Mutating a nanobody against a PilZ domain-containing protein

The target, a PilZ domain-containing protein from Pseudomonadota, or possibly one domain of it: MSHADHPAYCPPSYPSDRRSAVRSRIHLSVSLITPAGDLHAATLTNISSLGFRIRSEYGVTLGRFLSLDIPQLTRYSGWVAWSYSDEFGLDVANPIPQKVIDHILALAAVKA

The starting binder, a nanobody of 121 residues: QVQLVESGGGLVQAGGSLRLSCTASGYSVSNLPIAWYRQAPGKERELVAAIDRDGITDYADSVKGRFTISRDNTKNTVSLQMDSLKPEDTAVYYCNARLLRRGSSDADRFWGQGTQVTVSS

Backbone model:
């Protein structure tokens, strides 16, 4: 299934073809930042160019902005796209370059 | 079926203004995150402005203070007011919405067909 319901206007997925972004498993401690500036602990469990899968006890609300702070790197802003149990998906505003994804994966491997 | 239709694009002189509109059919925009993206020839598509379900807005640094995103739930539209336009704002502007769902890891994204904005110097 394509990532968009518009076959003629399916945007390119970096670095994937027309189907979906490549997802990588990860385990990395991160912080969630609400628009009000509140911080909440979380764990990054999956990463792709289009977003993150995150585990946290913080109760997210679908469709709200939320920022993800990755220690020693940077902050990513996005929207809560789905939630289930103690996990949720955060869609990032701009696709994450593969070199940056590789760097994040390397950070998680060193910290483990 | 959800359809997004952009309008309001055109040719304008630098320093001028345009107002883009994105109207949804087949679904309400009232509780959805809606965003405007743009793509200039030879460049990656980039976020311009976004509004979340609670009306909190976010903007690309290059447009802060010049562009304003707003939602009108009575017209099922999201608008982008673009003031103090510059030639580097020349691009096709796309409206983007996504369906929110529970109990799934998949995402549904919807794009309009785009509206051209051309800013002459």
């Amino acid at each position: 299934m394509s990532h968009a319901d518009h076959p003629a206007y399916c945007p390119p997925s970096y670095p994937s073809d027309r189907r979906s972004a490549v997802r990588s498993r990860i385990h990395l401690s991160v912080s969630l930042i609400t628009p009000a500036g509140d911080l909440h602990a979380a764990t990054l469990t999956n990463i792709s160019s289009l977003g993150f899968r995150i585990r946290s006890e913080y109760g997210v609300t679908l469709g709200r902005f939320l920022s993800l702070d990755i220690p020693q790197l940077t902050r990513y802003s996005g929207w809560v796209a789905w939630s289930y149990s103690d996990e949720f998906g955060l869609d990032v505003a701009n696709p994450i370059p593969q070199k940056v994804i590789d760097h994040i994966l390397a950070l998680a491997a060193v910290k483990a | 079926q959800v359809q997004l239709v952009e309008s309001g694009g055109g040719l304008v002189q630098a320093g001028g203004s345009l107002r883009l509109s994105c109207t949804a059919s087949g679904y309400s925009v009232s509780n959805l995150p809606i965003a405007w993206y743009r793509q200039a020839p030879g460049k990656e598509r980039e976020l311009v402005a976004a509004i979340d379900r609670d009306g909190i807005t976010d903007y690309a640094d290059s447009v802060k203070g010049r562009f304003t995103i707003s939602r009108d739930n009575t017209k099922n539209t999201v608008s982008l007011q673009m003031d103090s336009l510059k030639p580097e704002d020349t691009a096709v502007y796309y409206c983007n919405a996504r369906l929110l769902r529970r109990g799934s890891s998949d995402a549904d994204r919807f794009w309009g067909q785009g509206t051209q904005v051309t800013v002459s110097s």

The site lies across several strands of the target and their adjoining loops. Target Phe65, Trp79 and Ala81 offer nonpolar surface, while target Arg64 and Asp91 supply charge. At the start, the binder's CDR1 rests on target Trp79, CDR2 meets target Arg64 and Phe65, CDR3 reaches target Ala81 and Asp91, and the framework hydrogen-bonds to target Ala93 and Asn94. Numbering is sequential along each chain and follows no antibody scheme. Every structure and binding effect here is computed, not measured.

1. The first design combines Asp52Glu in CDR2 with Arg109Asn in CDR3, and the predicted effect on affinity is strongly detrimental. In the starting design, binder Asp52 lies against target Arg64 and Phe65 and hydrogen-bonds to the latter's backbone, while binder Arg109 forms a salt bridge with target Asp91. The variant cannot be placed reliably on the target, so we have no new contacts to read. The longer acid may fit poorly, the lost charge may matter, or both.

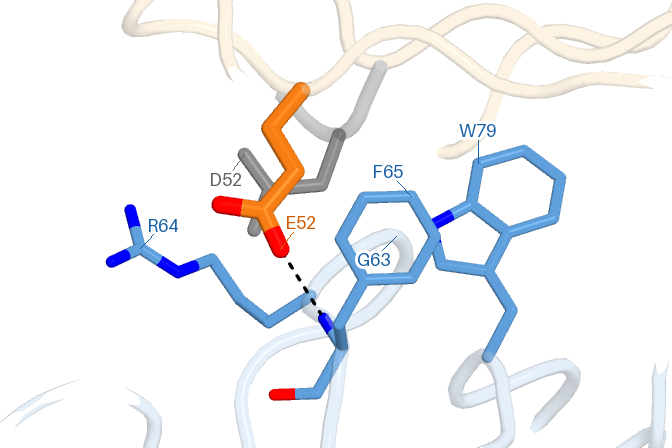
Asp52Glu near target Gly63, Arg64, Phe65 and Trp79, with the old side chain gray, the new one orange and target residues blue. Here and below, any dashes link polar atoms that lie close in one sampled model; some don't hold up in repeat predictions, and the text doesn't count them.

2. With Asp54Asn in CDR2 and Phe110Tyr in CDR3, the result is a loss of predicted binding relative to the starting design. Binder Asp54 pairs with target Arg64, and the neutral amide gives up that salt bridge. The pose shifts, and binder Arg53 loses its backbone hydrogen bond with target Gly63. Neither ring at binder position 110 makes steady contact, so the missing charge is the likelier cause, though it is not tested alone.

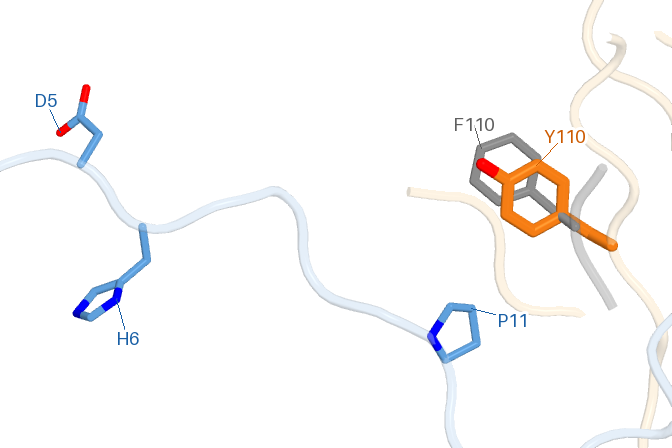
Phe110Tyr, with target Asp5, His6 and Pro11.

3. The variant with Ile34Met in CDR1 and Leu100Phe in CDR3, modelled in complex with the target, appears to be a stronger binder. Binder Leu100 touches target Leu62, Gly63 and Ala81; phenylalanine keeps these and extends to target Trp79 and Asp91. In the shifted pose, binder Arg98 also meets target Trp79 and hydrogen-bonds to the backbone of target Val92, while CDR2 loses some contact with target Gly63 and Arg64. The broad ring plausibly covers this patch better. Binder position 34 makes no steady contact before or after, but could act indirectly. Both mutations are carried forward.

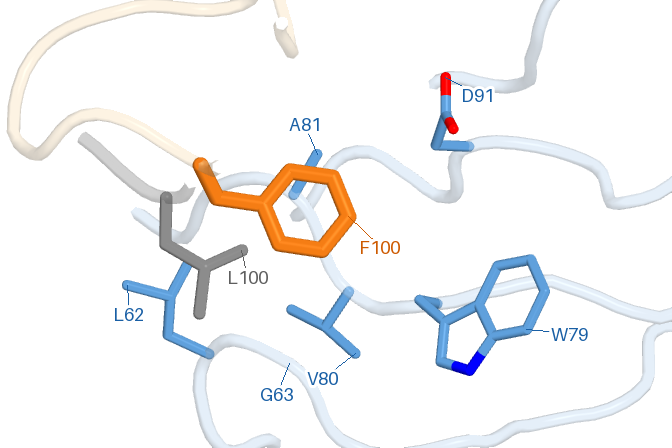
Leu100Phe among target Leu62, Gly63, Trp79, Val80, Ala81 and Asp91, with the old binder laid onto the new pose.

4. For Ala107Ile in CDR3, the call is that predicted binding is up. The binder's alanine only grazes target Arg18 and Asp91, whereas isoleucine settles against target Ala81 and Asp91. As this is the only mutation, the gain belongs to it. The larger, branched side chain probably fills space that a methyl group leaves open, beside the patch that binder Phe100 covers. This becomes the best design so far.

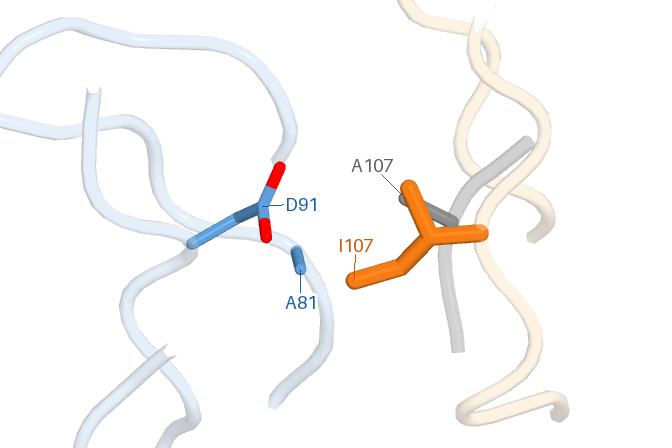
Ala107Ile, with target Ala81 and Asp91.

5. Our model suggests that Arg101Ser with Asp108Pro, both in CDR3, greatly hinders recognition of the target. Binder Arg101 sits near the like charge of target Arg18, and serine removes that pairing while gaining a backbone hydrogen bond with target Ala81. But proline abolishes the salt bridge from binder Asp108 to the same arginine. The pose shifts, and binder Phe100 comes away from target Trp79, Val80 and Asp91. Losing the acid, or constraining the loop with proline, may outweigh any relief of repulsion, although the serine could share the blame.

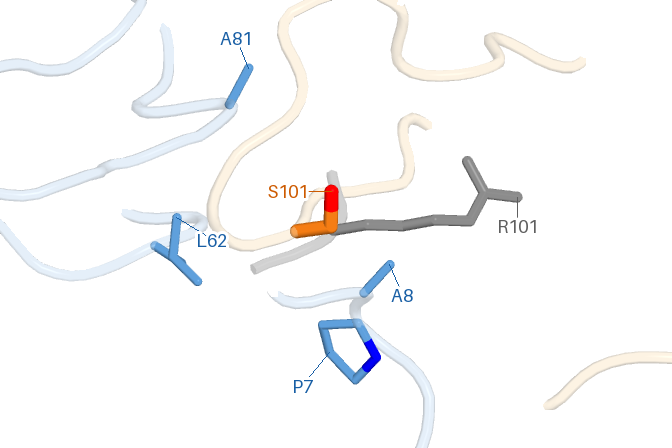
Arg101Ser, with target Pro7, Ala8, Leu62 and Ala81, and the old binder superimposed on the new pose.

6. The expected effect on affinity of Arg98Val, alone in CDR3, is severely detrimental. Binder Arg98 lies against target Trp79, forms a salt bridge with target Asp91 and hydrogen-bonds to the backbone of target Val92. Valine retains only the tryptophan contact. As the pose moves, binder Arg109 takes over the bond to target Val92, but binder Phe100 loses target Trp79, Val80 and Asp91. The arginine's reach and charge seem to hold the loop where its neighbours can pack.

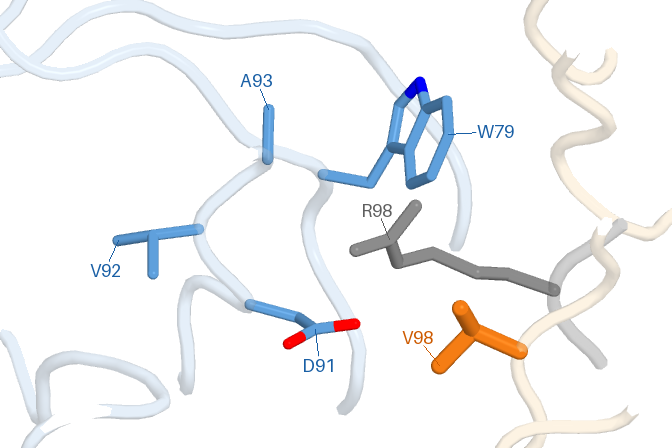
Arg98Val, with target Trp79, Asp91, Val92 and Ala93.

7. Pairing Pro33Phe in CDR1 with Ser104Thr in CDR3 gives a loss of computed binding relative to the best design so far. Phenylalanine touches target Gly63 and Trp79 just as proline does, and binder position 104 only brushes the target with either side chain. The clearer change is in CDR2, where binder Asp52 loses its contacts with target Arg64 and Phe65. Perhaps the bulky ring displaces the adjacent loop without finding new partners of its own.

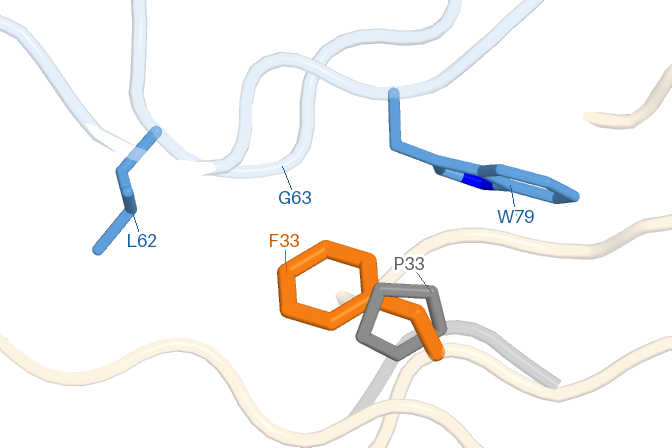
Pro33Phe, with target Leu62, Gly63 and Trp79, and the old binder laid onto the new pose.

8. Modelled on the target, the variant carrying Arg98Val and Asp108Ser looks a much weaker binder. Valine again keeps only target Trp79, and binder Phe100 loses the same contacts as in design 6. Serine also gives up the salt bridge to target Arg18, leaving CDR3 short of charged partners for both that residue and target Asp91. Since Arg98Val is very damaging alone, we cannot tell how much the serine adds.

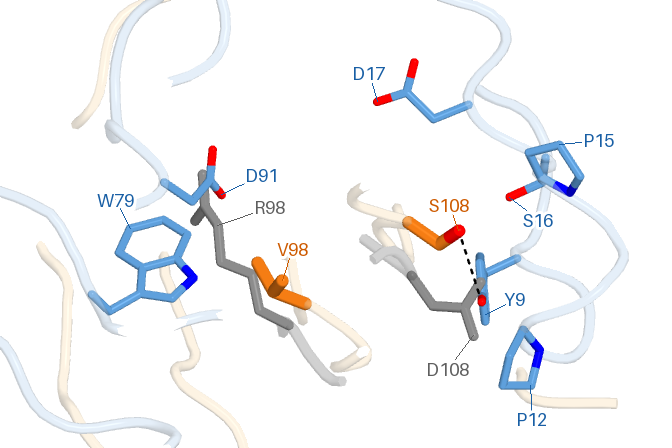
Arg98Val and Asp108Ser, with target residues including Pro15, Ser16, Asp17, Trp79 and Asp91.

9. The call for Asp108Gln with Arg109Asn is that predicted binding is down. Two charged CDR3 residues become neutral amides, removing the salt bridges to target Arg18 and Asp91, respectively. Binder Gln108 finds no steady partner, and binder Asn109 makes a backbone hydrogen bond to target Ser13. That bond, and a new one from binder Asp58 to target Ser77, apparently do not make up for the lost charge pairs.

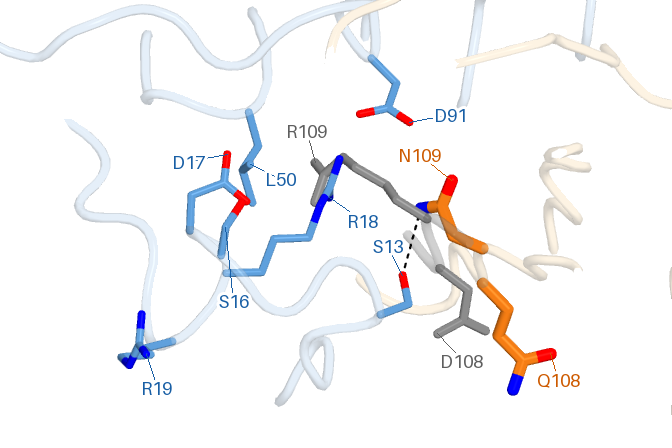
Asp108Gln and Arg109Asn, with target residues including Ser13, Arg18, Leu50 and Asp91.

10. The model suggests that Asp54Glu in CDR2 with Phe100Val in CDR3 sharply impairs recognition. Glutamate preserves the salt bridge to target Arg64. Binder Phe100, however, spans target Gly63, Trp79, Val80, Ala81 and Asp91, and valine leaves all of them to touch only target Leu62. The contacts point to the missing ring, in agreement with design 3, though neither design changes position 100 alone.

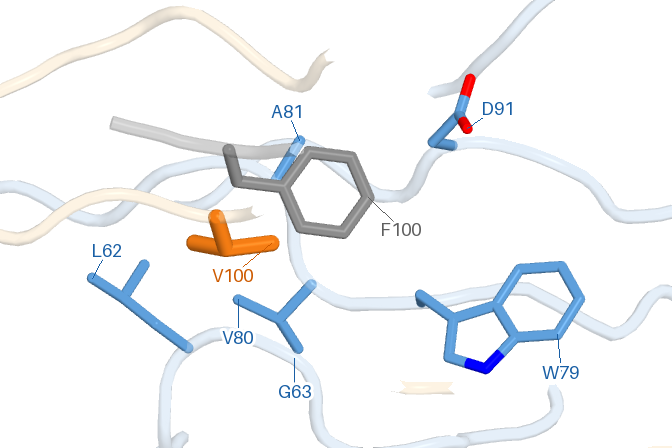
Phe100Val, with target Leu62, Gly63, Trp79, Val80, Ala81 and Asp91.

11. For Arg53Leu and Asp58Phe, both in CDR2, the predicted effect on affinity is beneficial. Binder Arg53 rests on target Gly63, while its replacement just skims target Leu62. Binder position 58 stays against target Phe65, now with an aromatic ring in place of an acid, and binder Leu47 and Ala50 join it there. Binder Asp52 trades its contacts with target Phe65 for a salt bridge with target Arg64. A nonpolar cluster around the target's ring could explain the gain, as could less positive charge near its arginine. Both mutations enter the best design so far.

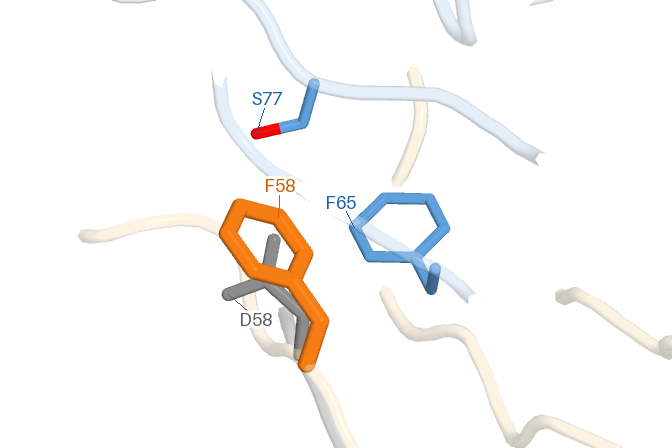
Asp58Phe, with target Phe65 and Ser77.

12. Testing Pro33Leu alone in CDR1 gives a loss of predicted binding against that new design. Leucine keeps proline's partners, target Gly63 and Trp79, but the pose shifts. Binder Leu47 loses its backbone hydrogen bond to target Asn94, which binder Arg45 picks up, and binder Ala50 leaves target Phe65. The compact, rigid proline may seat the binder in a way that a larger side chain disturbs.

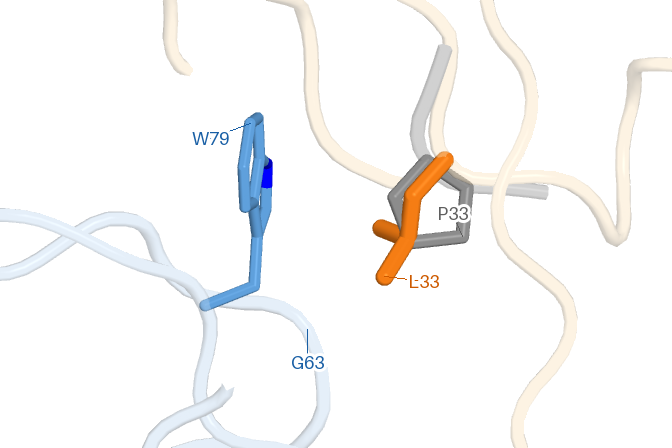
Pro33Leu, with target Gly63 and Trp79.

13. With Ala35Leu in CDR1 and Phe110Tyr in CDR3, the modelled variant seems a far weaker binder. Beforehand, binder Ala35 sits against target Trp79, and binder Phe110 by now lies on target Pro15 and Ser16. Afterwards there is no trustworthy pose, so contacts cannot settle the cause. Leucine may crowd the tryptophan, but the added hydroxyl is also suspect, since design 2 carries it too and also loses ground.

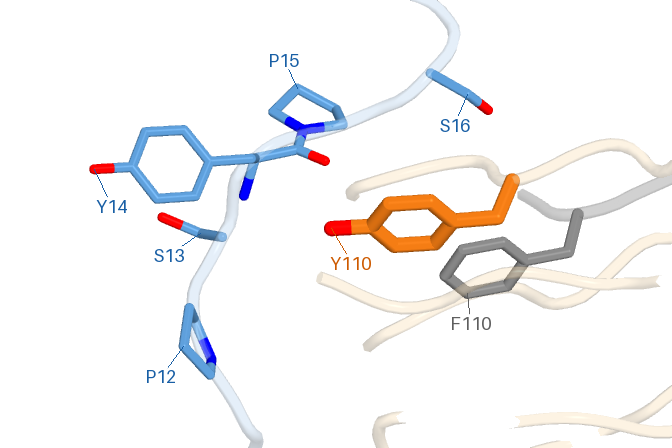
Phe110Tyr, with target Pro12, Ser13, Tyr14, Pro15 and Ser16.

14. For Ser105Pro in CDR3, predicted binding is essentially flat. Both side chains lie against target Trp82. Elsewhere, binder Ile56 gains contact with target Arg64, and binder Phe100 loses target Val80. The serine hydroxyl appears dispensable, and the loop seems to tolerate proline here. With no clear advantage, the best design so far keeps its serine.

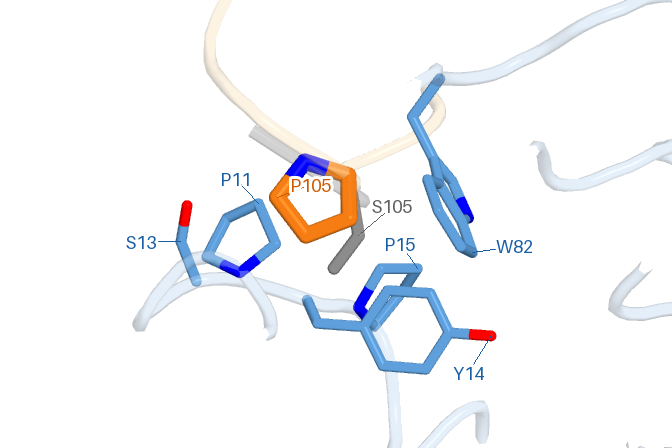
Ser105Pro, with target Pro11, Ser13, Tyr14, Pro15 and Trp82, and the old binder superimposed on the new pose.

15. Our model indicates that Pro33Gly in CDR1 with Leu99Pro in CDR3 hinders recognition. Glycine loses target Gly63 and scarcely reaches target Trp79. Binder position 99 has no steady contact in either form, but its neighbours suffer as the pose shifts: binder Arg98 loses its bond to target Val92, and binder Phe100 leaves target Val80 and Ala81. Glycine may offer too little surface, proline may distort CDR3, or both.

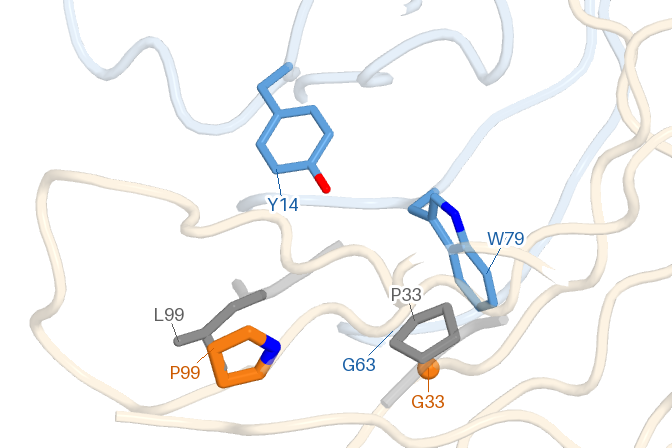
Pro33Gly and Leu99Pro, with target Tyr14, Gly63 and Trp79.

16. The computed effect on affinity of Arg102Phe with Phe110Ile, both in CDR3, is detrimental. Binder position 102 has only a glancing contact with target Leu62 either way. Binder Phe110 rests on target Pro15 and Ser16, whereas isoleucine holds neither. The shorter side chain probably fails to reach that loop, although a cost from replacing the arginine cannot be excluded.

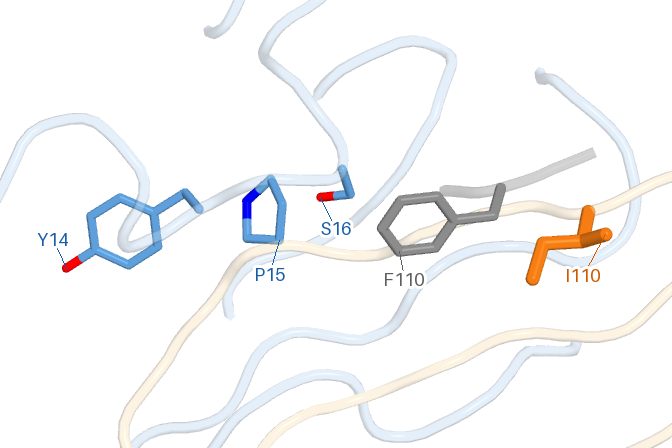
Phe110Ile, with target Tyr14, Pro15 and Ser16.

The best design overall is design 11, which carries Ile34Met, Arg53Leu, Asp58Phe, Leu100Phe and Ala107Ile. It is predicted to bind far better than the start, and its interface is modelled with confidence.

Its sequence: QVQLVESGGGLVQAGGSLRLSCTASGYSVSNLPMAWYRQAPGKERELVAAIDLDGITFYADSVKGRFTISRDNTKNTVSLQMDSLKPEDTAVYYCNARLFRRGSSDIDRFWGQGTQVTVSS

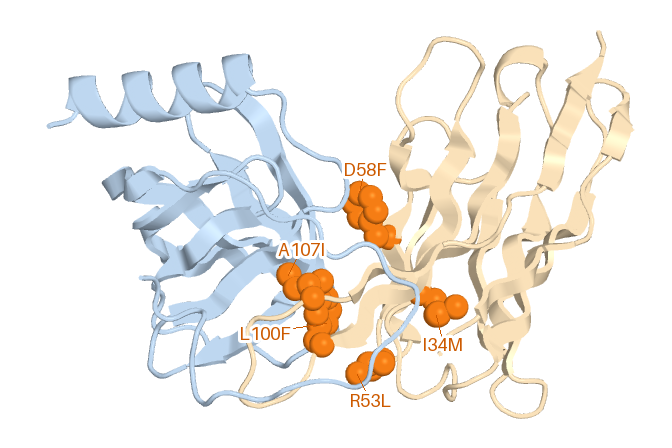
The whole final complex, with the target pale blue, the binder pale orange and the side chains that differ from the start as orange spheres.

Against this target, the predictions favor nonpolar packing on the strands, flanked by matched charges. In CDR3 they favor Arg98, which engages target Trp79, Asp91 and Val92; an aromatic ring at 100 over target Trp79 and Ala81; and a larger aliphatic residue such as isoleucine at 107. The evidence is cleanest for binder positions 98 and 107, each changed alone. In CDR2 they favor Phe58 against target Phe65, together with Leu53.

Paired mutations suggest, less firmly, keeping binder acids at 52 and 54 for target Arg64, binder Asp108 for target Arg18, binder Arg109 for target Asp91, and binder Phe110 for target Pro15 and Ser16. Next to target Trp79, the predictions favor the binder's compact Pro33 and probably Ala35, while binder position 105 accepts serine or proline. They argue against neutralizing the salt bridges, shrinking the binder's rings at 100 and 110, adding bulk at 33 or 35, and, tentatively, placing proline at 99 or 108.